Mutational analysis of a helical minibinder against a cGMP-dependent protein kinase interacting domain

The starting design is a 73-residue minibinder whose two helices lie along the C-terminal helix of its target, a cGMP-dependent protein kinase interacting domain-containing protein from Euteleostomi. All structures and effects described here are model predictions, untested by experiment.

Target sequence: RLETAGSNPITSDAYSDRASSRTSAYTRRENRLAALSSRPGEEISKDYRKLYESALSDNQKLKSKLQGAQFELVDIKSKLDKVAQQKQEKTSDRSSMLEVEKREKRALERKLSEMEEEMKVLAELKSDNQRLKDENGALIRVISKLSK

Starting design: SNKEAARMLRIMLLAAQQFMDAIVEALEEGIEGGTPDPSETPAYREMFAAVAAQHEEVAEMVRELAREARRRS

The predicted pose of the binder on its target:
Amino acid sequence: RLETAGSNPITSDAYSDRASSRTSAYTRRENRLAALSSRPGEEISKDYRKLYESALSDNQKLKSKLQGAQFELVDIKSKLDKVAQQKQEKTSDRSSMLEVEKREKRALERKLSEMEEEMKVLAELKSDNQRLKDENGALIRVISKLSK
Amino acid sequence: SNKEAARMLRIMLLAAQQFMDAIVEALEEGIEGGTPDPSETPAYREMFAAVAAQHEEVAEMVRELAREARRRS
């Protein structure tokens, strides 16, 4: 095979290396996909195990990161609510209360709009996930016949 | 062997399904827990798409294995 962009990946950071590196990565990805789709056997079994282990590791990492971010957001929201409450007490005259109410209303409307968008994405992913679950069931039945 | 390949393909399909389930659950929990970070939702969508692409690769390998088995019979 060609020893093109992959032969010196670490020592060449010039802009010609950037183009070479991008091409080499793309070619390696295409070769991996071809191997997965056209070569059943022991090498395919090793590739599946490696992909499985990598995906499981990424999943655990992402779940931990998501849980951490969720806890940080709850803490930040609590601190922001305290700051907003303190500012509300400071601006108690009639004029200041109207301005605070307008800002709170706009903030709530923006939050509602964001939640509506998030719910749309959730519904889309749930629908796609259900379709893939149905396909998975069919594929697992095909696999069962092949392994018997 | 086809038996071992079939077993590994089954494991990969189940893992992809569990991963996609976990992504949907994480997004749902974020919405219900009041964490409306609009930058997180595109990340969940992209991660789901990446796992779905891996699932399609595995699905094609299952179909190829089935075609091979039919040719032998």

The binder's first helix runs from target S147 back to E118, and its second returns alongside. Binder L13, M20, V24, L27, I31, F48 and V62 cover a largely hydrophobic stripe, while D21, E28 and R45 form salt bridges with target K133, K126 and E124. Binder M12, F19, Y44 and M47 touch a separate stretch of the target, between Y48 and L66. Each variant is compared with the parent sequence, the best design up to that point.

The D37→N + A59→E variant is predicted to be the weaker binder. Loop residue D37 only grazes target E118, whereas the asparagine makes a backbone hydrogen bond to it. Binder E59 keeps the alanine's contact with target L139 but brings a negative charge near E135. Repulsion may outweigh the new bond, although neither mutation is tested alone.

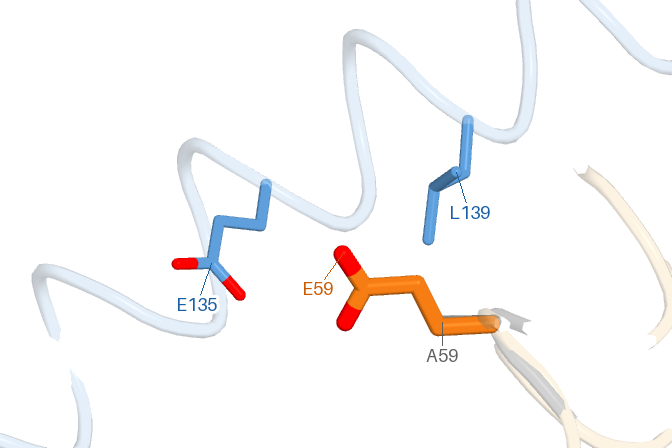
A59→E near target E135 and L139, with the old side chain gray, the new one orange and target residues blue. Throughout, dashed lines are the polar contacts of just the one model drawn; some don't hold up in repeat predictions, and the text doesn't count them.

Per the model, R7→S probably leaves recognition of the target intact. Neither side chain makes a steady contact, so the arginine appears dispensable. The parent sequence is kept, as it is whenever a variant ties.

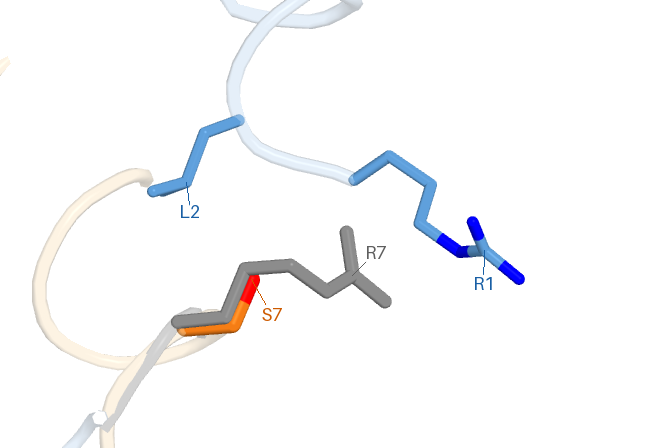
R7→S, with target R1 and L2.

For the R45→N variant, the predicted affinity declines. The arginine lies against target V121 and forms a salt bridge with E124, and without it the binder cannot be placed reliably. A short, neutral asparagine presumably supplies neither the reach nor the charge.

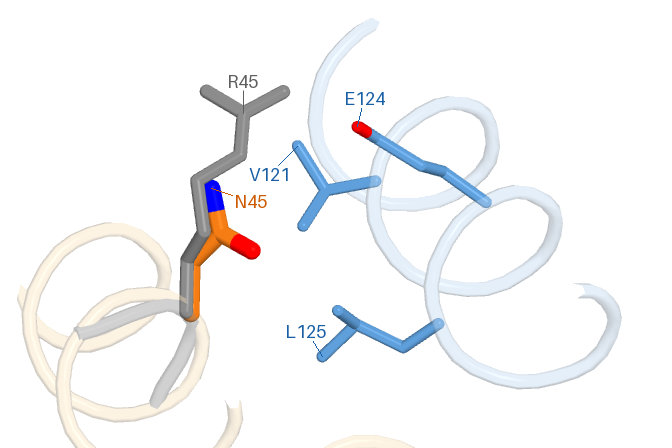
R45→N, with target V121, E124 and L125.

With M12→F in place, the binder is expected to bind less well. The methionine touches target Y48, but the phenylalanine finds no lasting partner. The binder also shifts, and its H55 loses a hydrogen bond to target N136, so the rigid ring may disturb the fit at a distance.

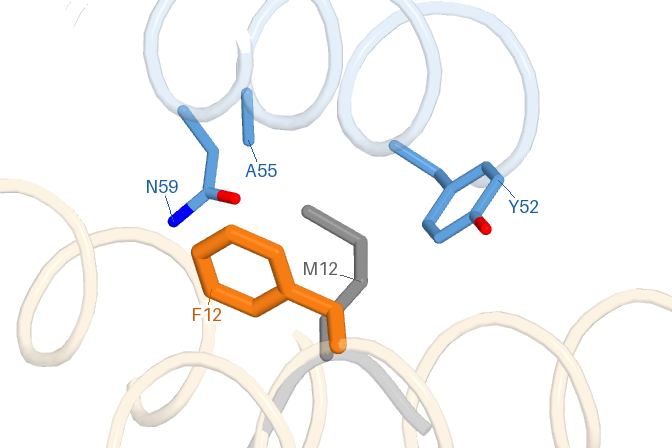
M12→F, with target Y52, A55 and N59.

The L9→K variant is predicted to be a far weaker binder. The leucine only brushes target I143, yet the lysine variant has no dependable binding pose. So light a contact hardly explains the loss. A charge may be poorly tolerated beside this hydrophobic patch, or the leucine may support the binder's own fold.

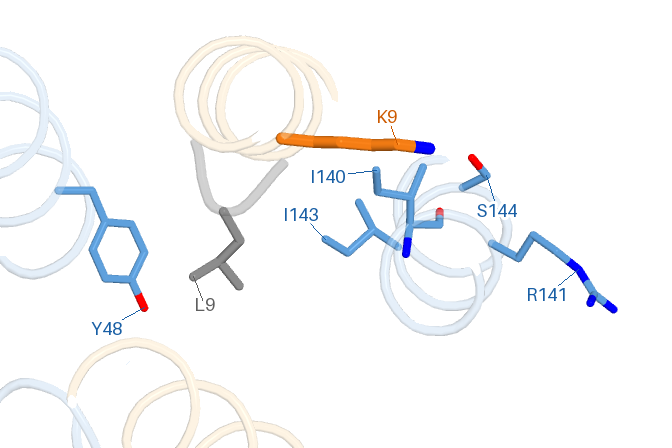
L9→K, with target Y48, I140, R141, I143 and S144.

According to the model, M47→R + H55→Y probably impairs recognition. In the parent sequence, M47 rests on target L62 and H55 hydrogen-bonds to target N136. The variant's placement is too uncertain to assign new contacts, and the pair alone cannot show which mutation is responsible.

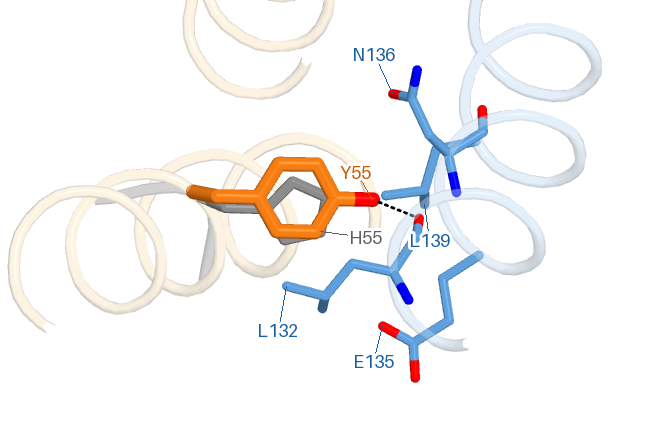
H55→Y, with target L132, E135, N136 and L139.

For F48→I, the computed affinity falls steeply. The phenylalanine spans target L125, D128, N129 and L132 at the middle of the site, and no convincing pose emerges with isoleucine. Hydrophobicity alone seems insufficient here, since a smaller, β-branched side chain cannot cover the same surface as a flat ring.

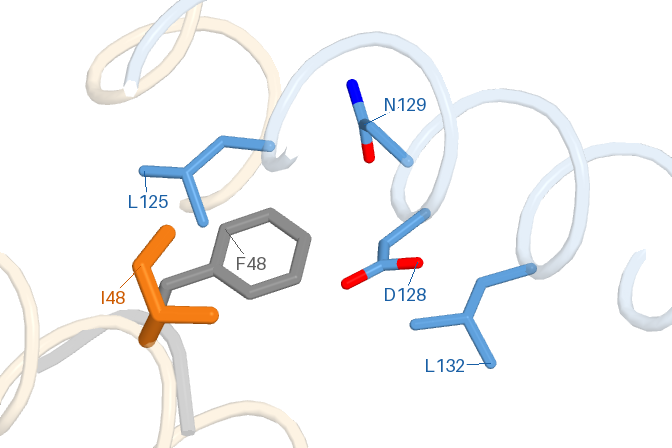
F48→I, with target L125, D128, N129 and L132.

With A49→L + H55→Y, the binder is expected to bind about as well as before. Binder position 49 stays clear of the target. The tyrosine replaces the histidine's hydrogen bond with one to the backbone of target N136 and leans on L132 and N136. Binder A6 gains target I143, while F48 loses L132, and A59 and V62 lose L139. Tyrosine can evidently be accommodated, which suggests, without proving, that M47→R caused the earlier decline.

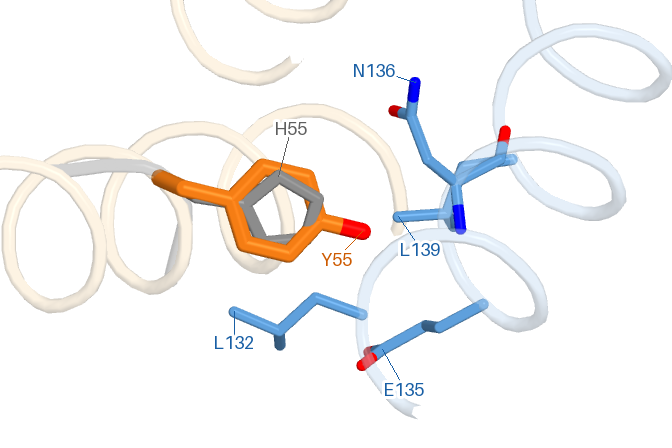
H55→Y in the variant with A49→L, with target L132, E135, N136 and L139.

The L13→M variant is modelled as the weaker binder. The leucine contacts target L139 and makes a backbone hydrogen bond to N136. Methionine touches L139 and I140, but that bond disappears, as does the contact of binder A59 with L139. The branched leucine may seat the helix better than a flexible chain does.

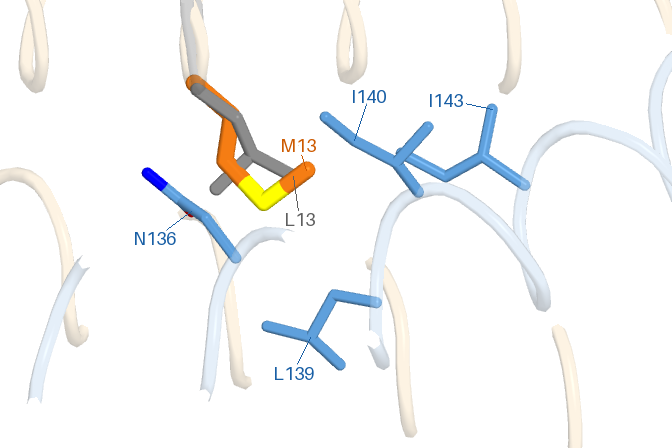
L13→M, with target N136, L139, I140 and I143.

Per the model, A6→L probably enhances recognition. Alanine reaches only target S147, whereas leucine also meets I143 and L146. The added hydrophobic burial apparently outweighs the contacts that binder K3 and L65 lose with target S147 and L146. This variant becomes the parent sequence.

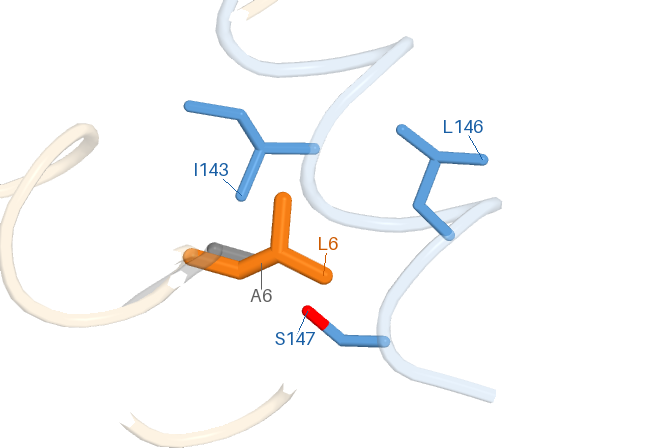
A6→L, with target I143, L146 and S147.

For I23→M, the predicted affinity drops. Neither residue holds a steady target contact, so the effect is probably indirect. As the binder shifts, its R10 and L13 leave target I140, L13 meets N136, and Q17 switches its hydrogen bond from N129 to N136. A new backbone bond from binder G34 to target K111 does not appear to compensate.

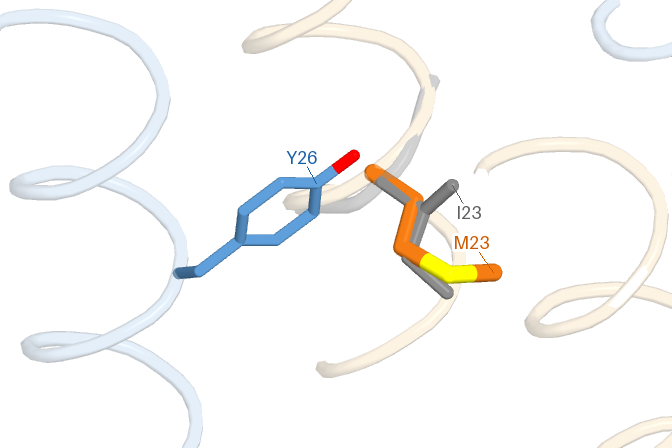
I23→M, with target Y26.

With E56→D + A69→H, the expected binding is essentially unchanged. Aspartate, like glutamate, leaves a negative charge near target E135. The histidine sits more fully against target L146 than the alanine does, while binder L27 loses V121, so the differences may cancel.

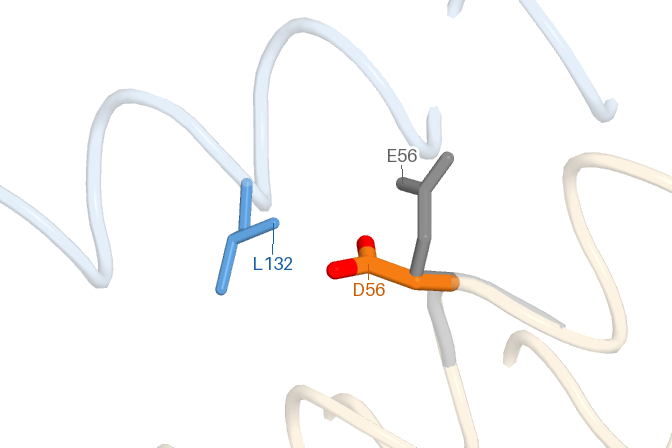
E56→D, with target L132.

The L14→N + D21→T variant is predicted to be the stronger binder. Binder position 14 exchanges a hydrophobic contact with target I140 for a hydrogen bond to N136, an amide well suited to pairing with another. T21 keeps the hydrogen bond to target N129 and rests against K133 in place of the salt bridge. Binder L13 loses its backbone bond to N136, and L27 its contact with V121. The gain cannot be assigned to either mutation, and both enter the parent sequence.

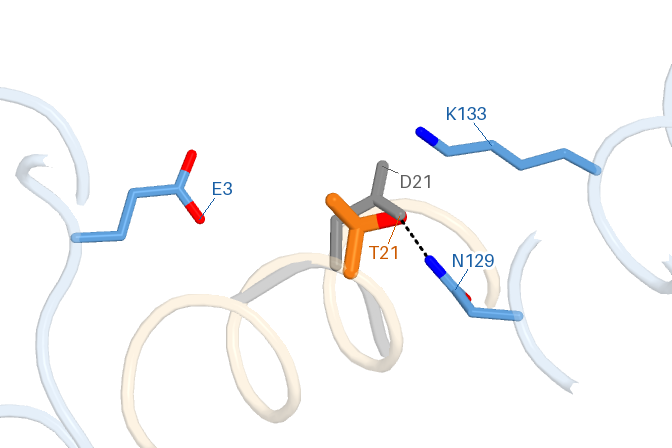
D21→T, with target E3, N129 and K133.

In the model, S39→E probably leaves recognition intact. The serine touches target Y15, far in sequence from the main site, and the glutamate has no stable partner. That outlying contact seems to contribute little.

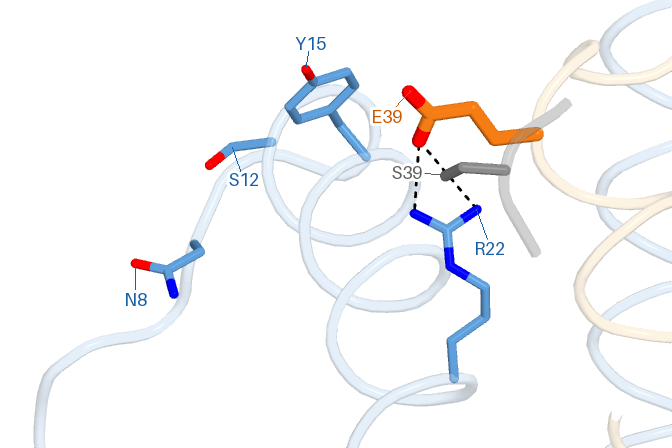
S39→E, with target N8, S12, Y15 and R22.

For F19→R, the computed affinity improves. The phenylalanine, by now against target Y48 and L51, gives way to an arginine with no persistent contact, and binder I31 loses target M119. These contacts do not explain the gain, though a charged residue may suit a face turned away from the main site. The mutation joins the parent sequence.

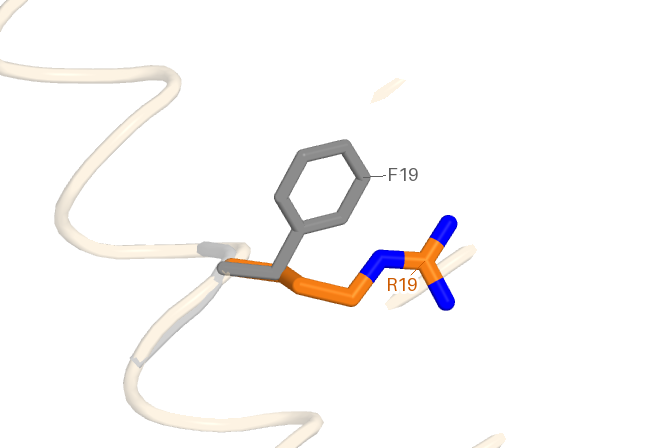
F19→R, with no target residue close enough to be drawn.

With T41→V, the binder is expected to bind much as before. Valine has nearly the shape of threonine and meets the same target residues, E118 and V121, suggesting that the hydroxyl is unimportant.

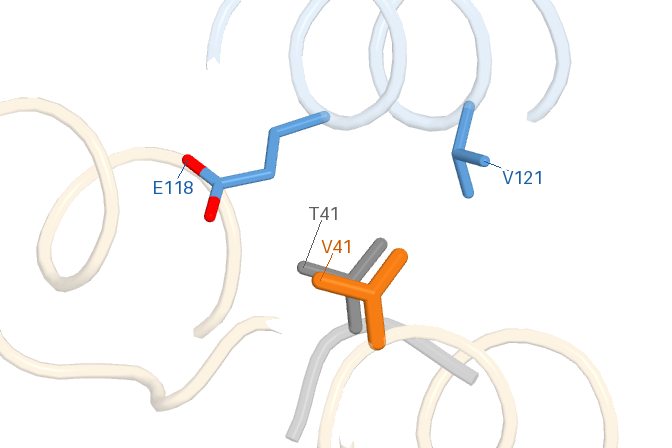
T41→V, with target E118 and V121.

The Q17→M variant is predicted to be neither stronger nor weaker. Glutamine hydrogen-bonds to target N129 and the backbone of K133, and lies along K133 and N136. Methionine forfeits the bonds but covers the same residues and L132, so added packing may offset the polar loss.

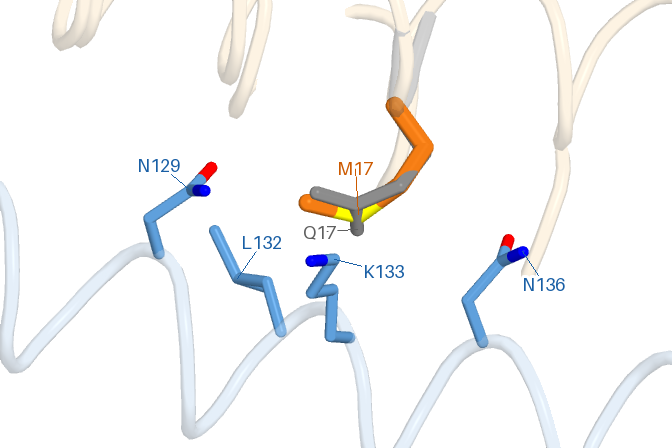
Q17→M, with target N129, L132, K133 and N136.

Per the model, K3→R probably has no appreciable effect on recognition. The lysine just skims target S147, whereas arginine hydrogen-bonds to its backbone. A bond at this presumably exposed end of the site seems to add little, and the parent sequence stands.

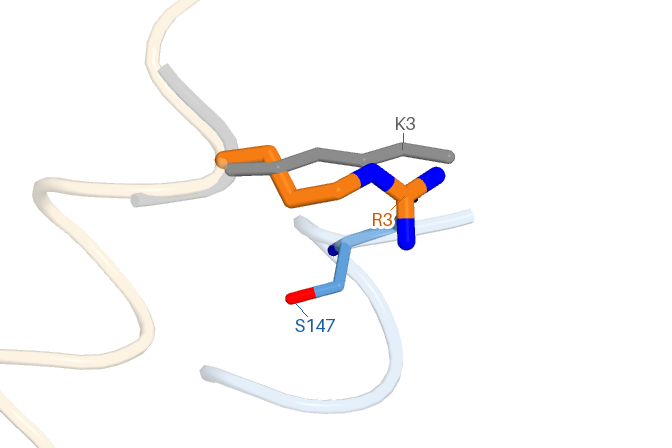
K3→R, with target S147.

The best design overall carries A6→L + L14→N + F19→R + D21→T. It is predicted to bind far better than the starting design, and its interface is modelled with confidence.

Final design: SNKEALRMLRIMLNAAQQRMTAIVEALEEGIEGGTPDPSETPAYREMFAAVAAQHEEVAEMVRELAREARRRS

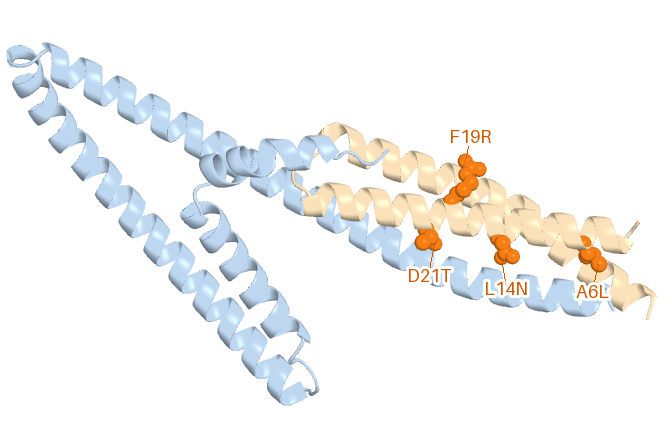
The final complex, with the target pale blue, the binder pale orange and the side chains that differ from the start as orange spheres.

The predictions favor a binder that covers the target's hydrophobic stripe from V121 to L146. They call for an aromatic ring at binder position 48, over target L125 and L132, leucine at 13 against L139, and leucine at 6 against I143 and L146. Binder M20, V24, L27, I31 and V62 complete this surface, although their roles are not probed by mutation.

Along the polar edges, the predictions favor a long, positive side chain at binder position 45 for target E124, and the combination of N14 and T21 for hydrogen bonds to N136 and N129. Binder E28 and R63 pair with target K126 and E135 in the final model. Positions 3, 7, 17, 39 and 41 tolerate the substitutions tried, and arginine is preferred to phenylalanine at 19. The changes to avoid most are lysine at 9 and isoleucine at 48, followed by asparagine at 45, phenylalanine at 12 and methionine at 13 or 23. Glutamate at 59, near target E135, and arginine at 47 are also suspect, though each appears only alongside another mutation.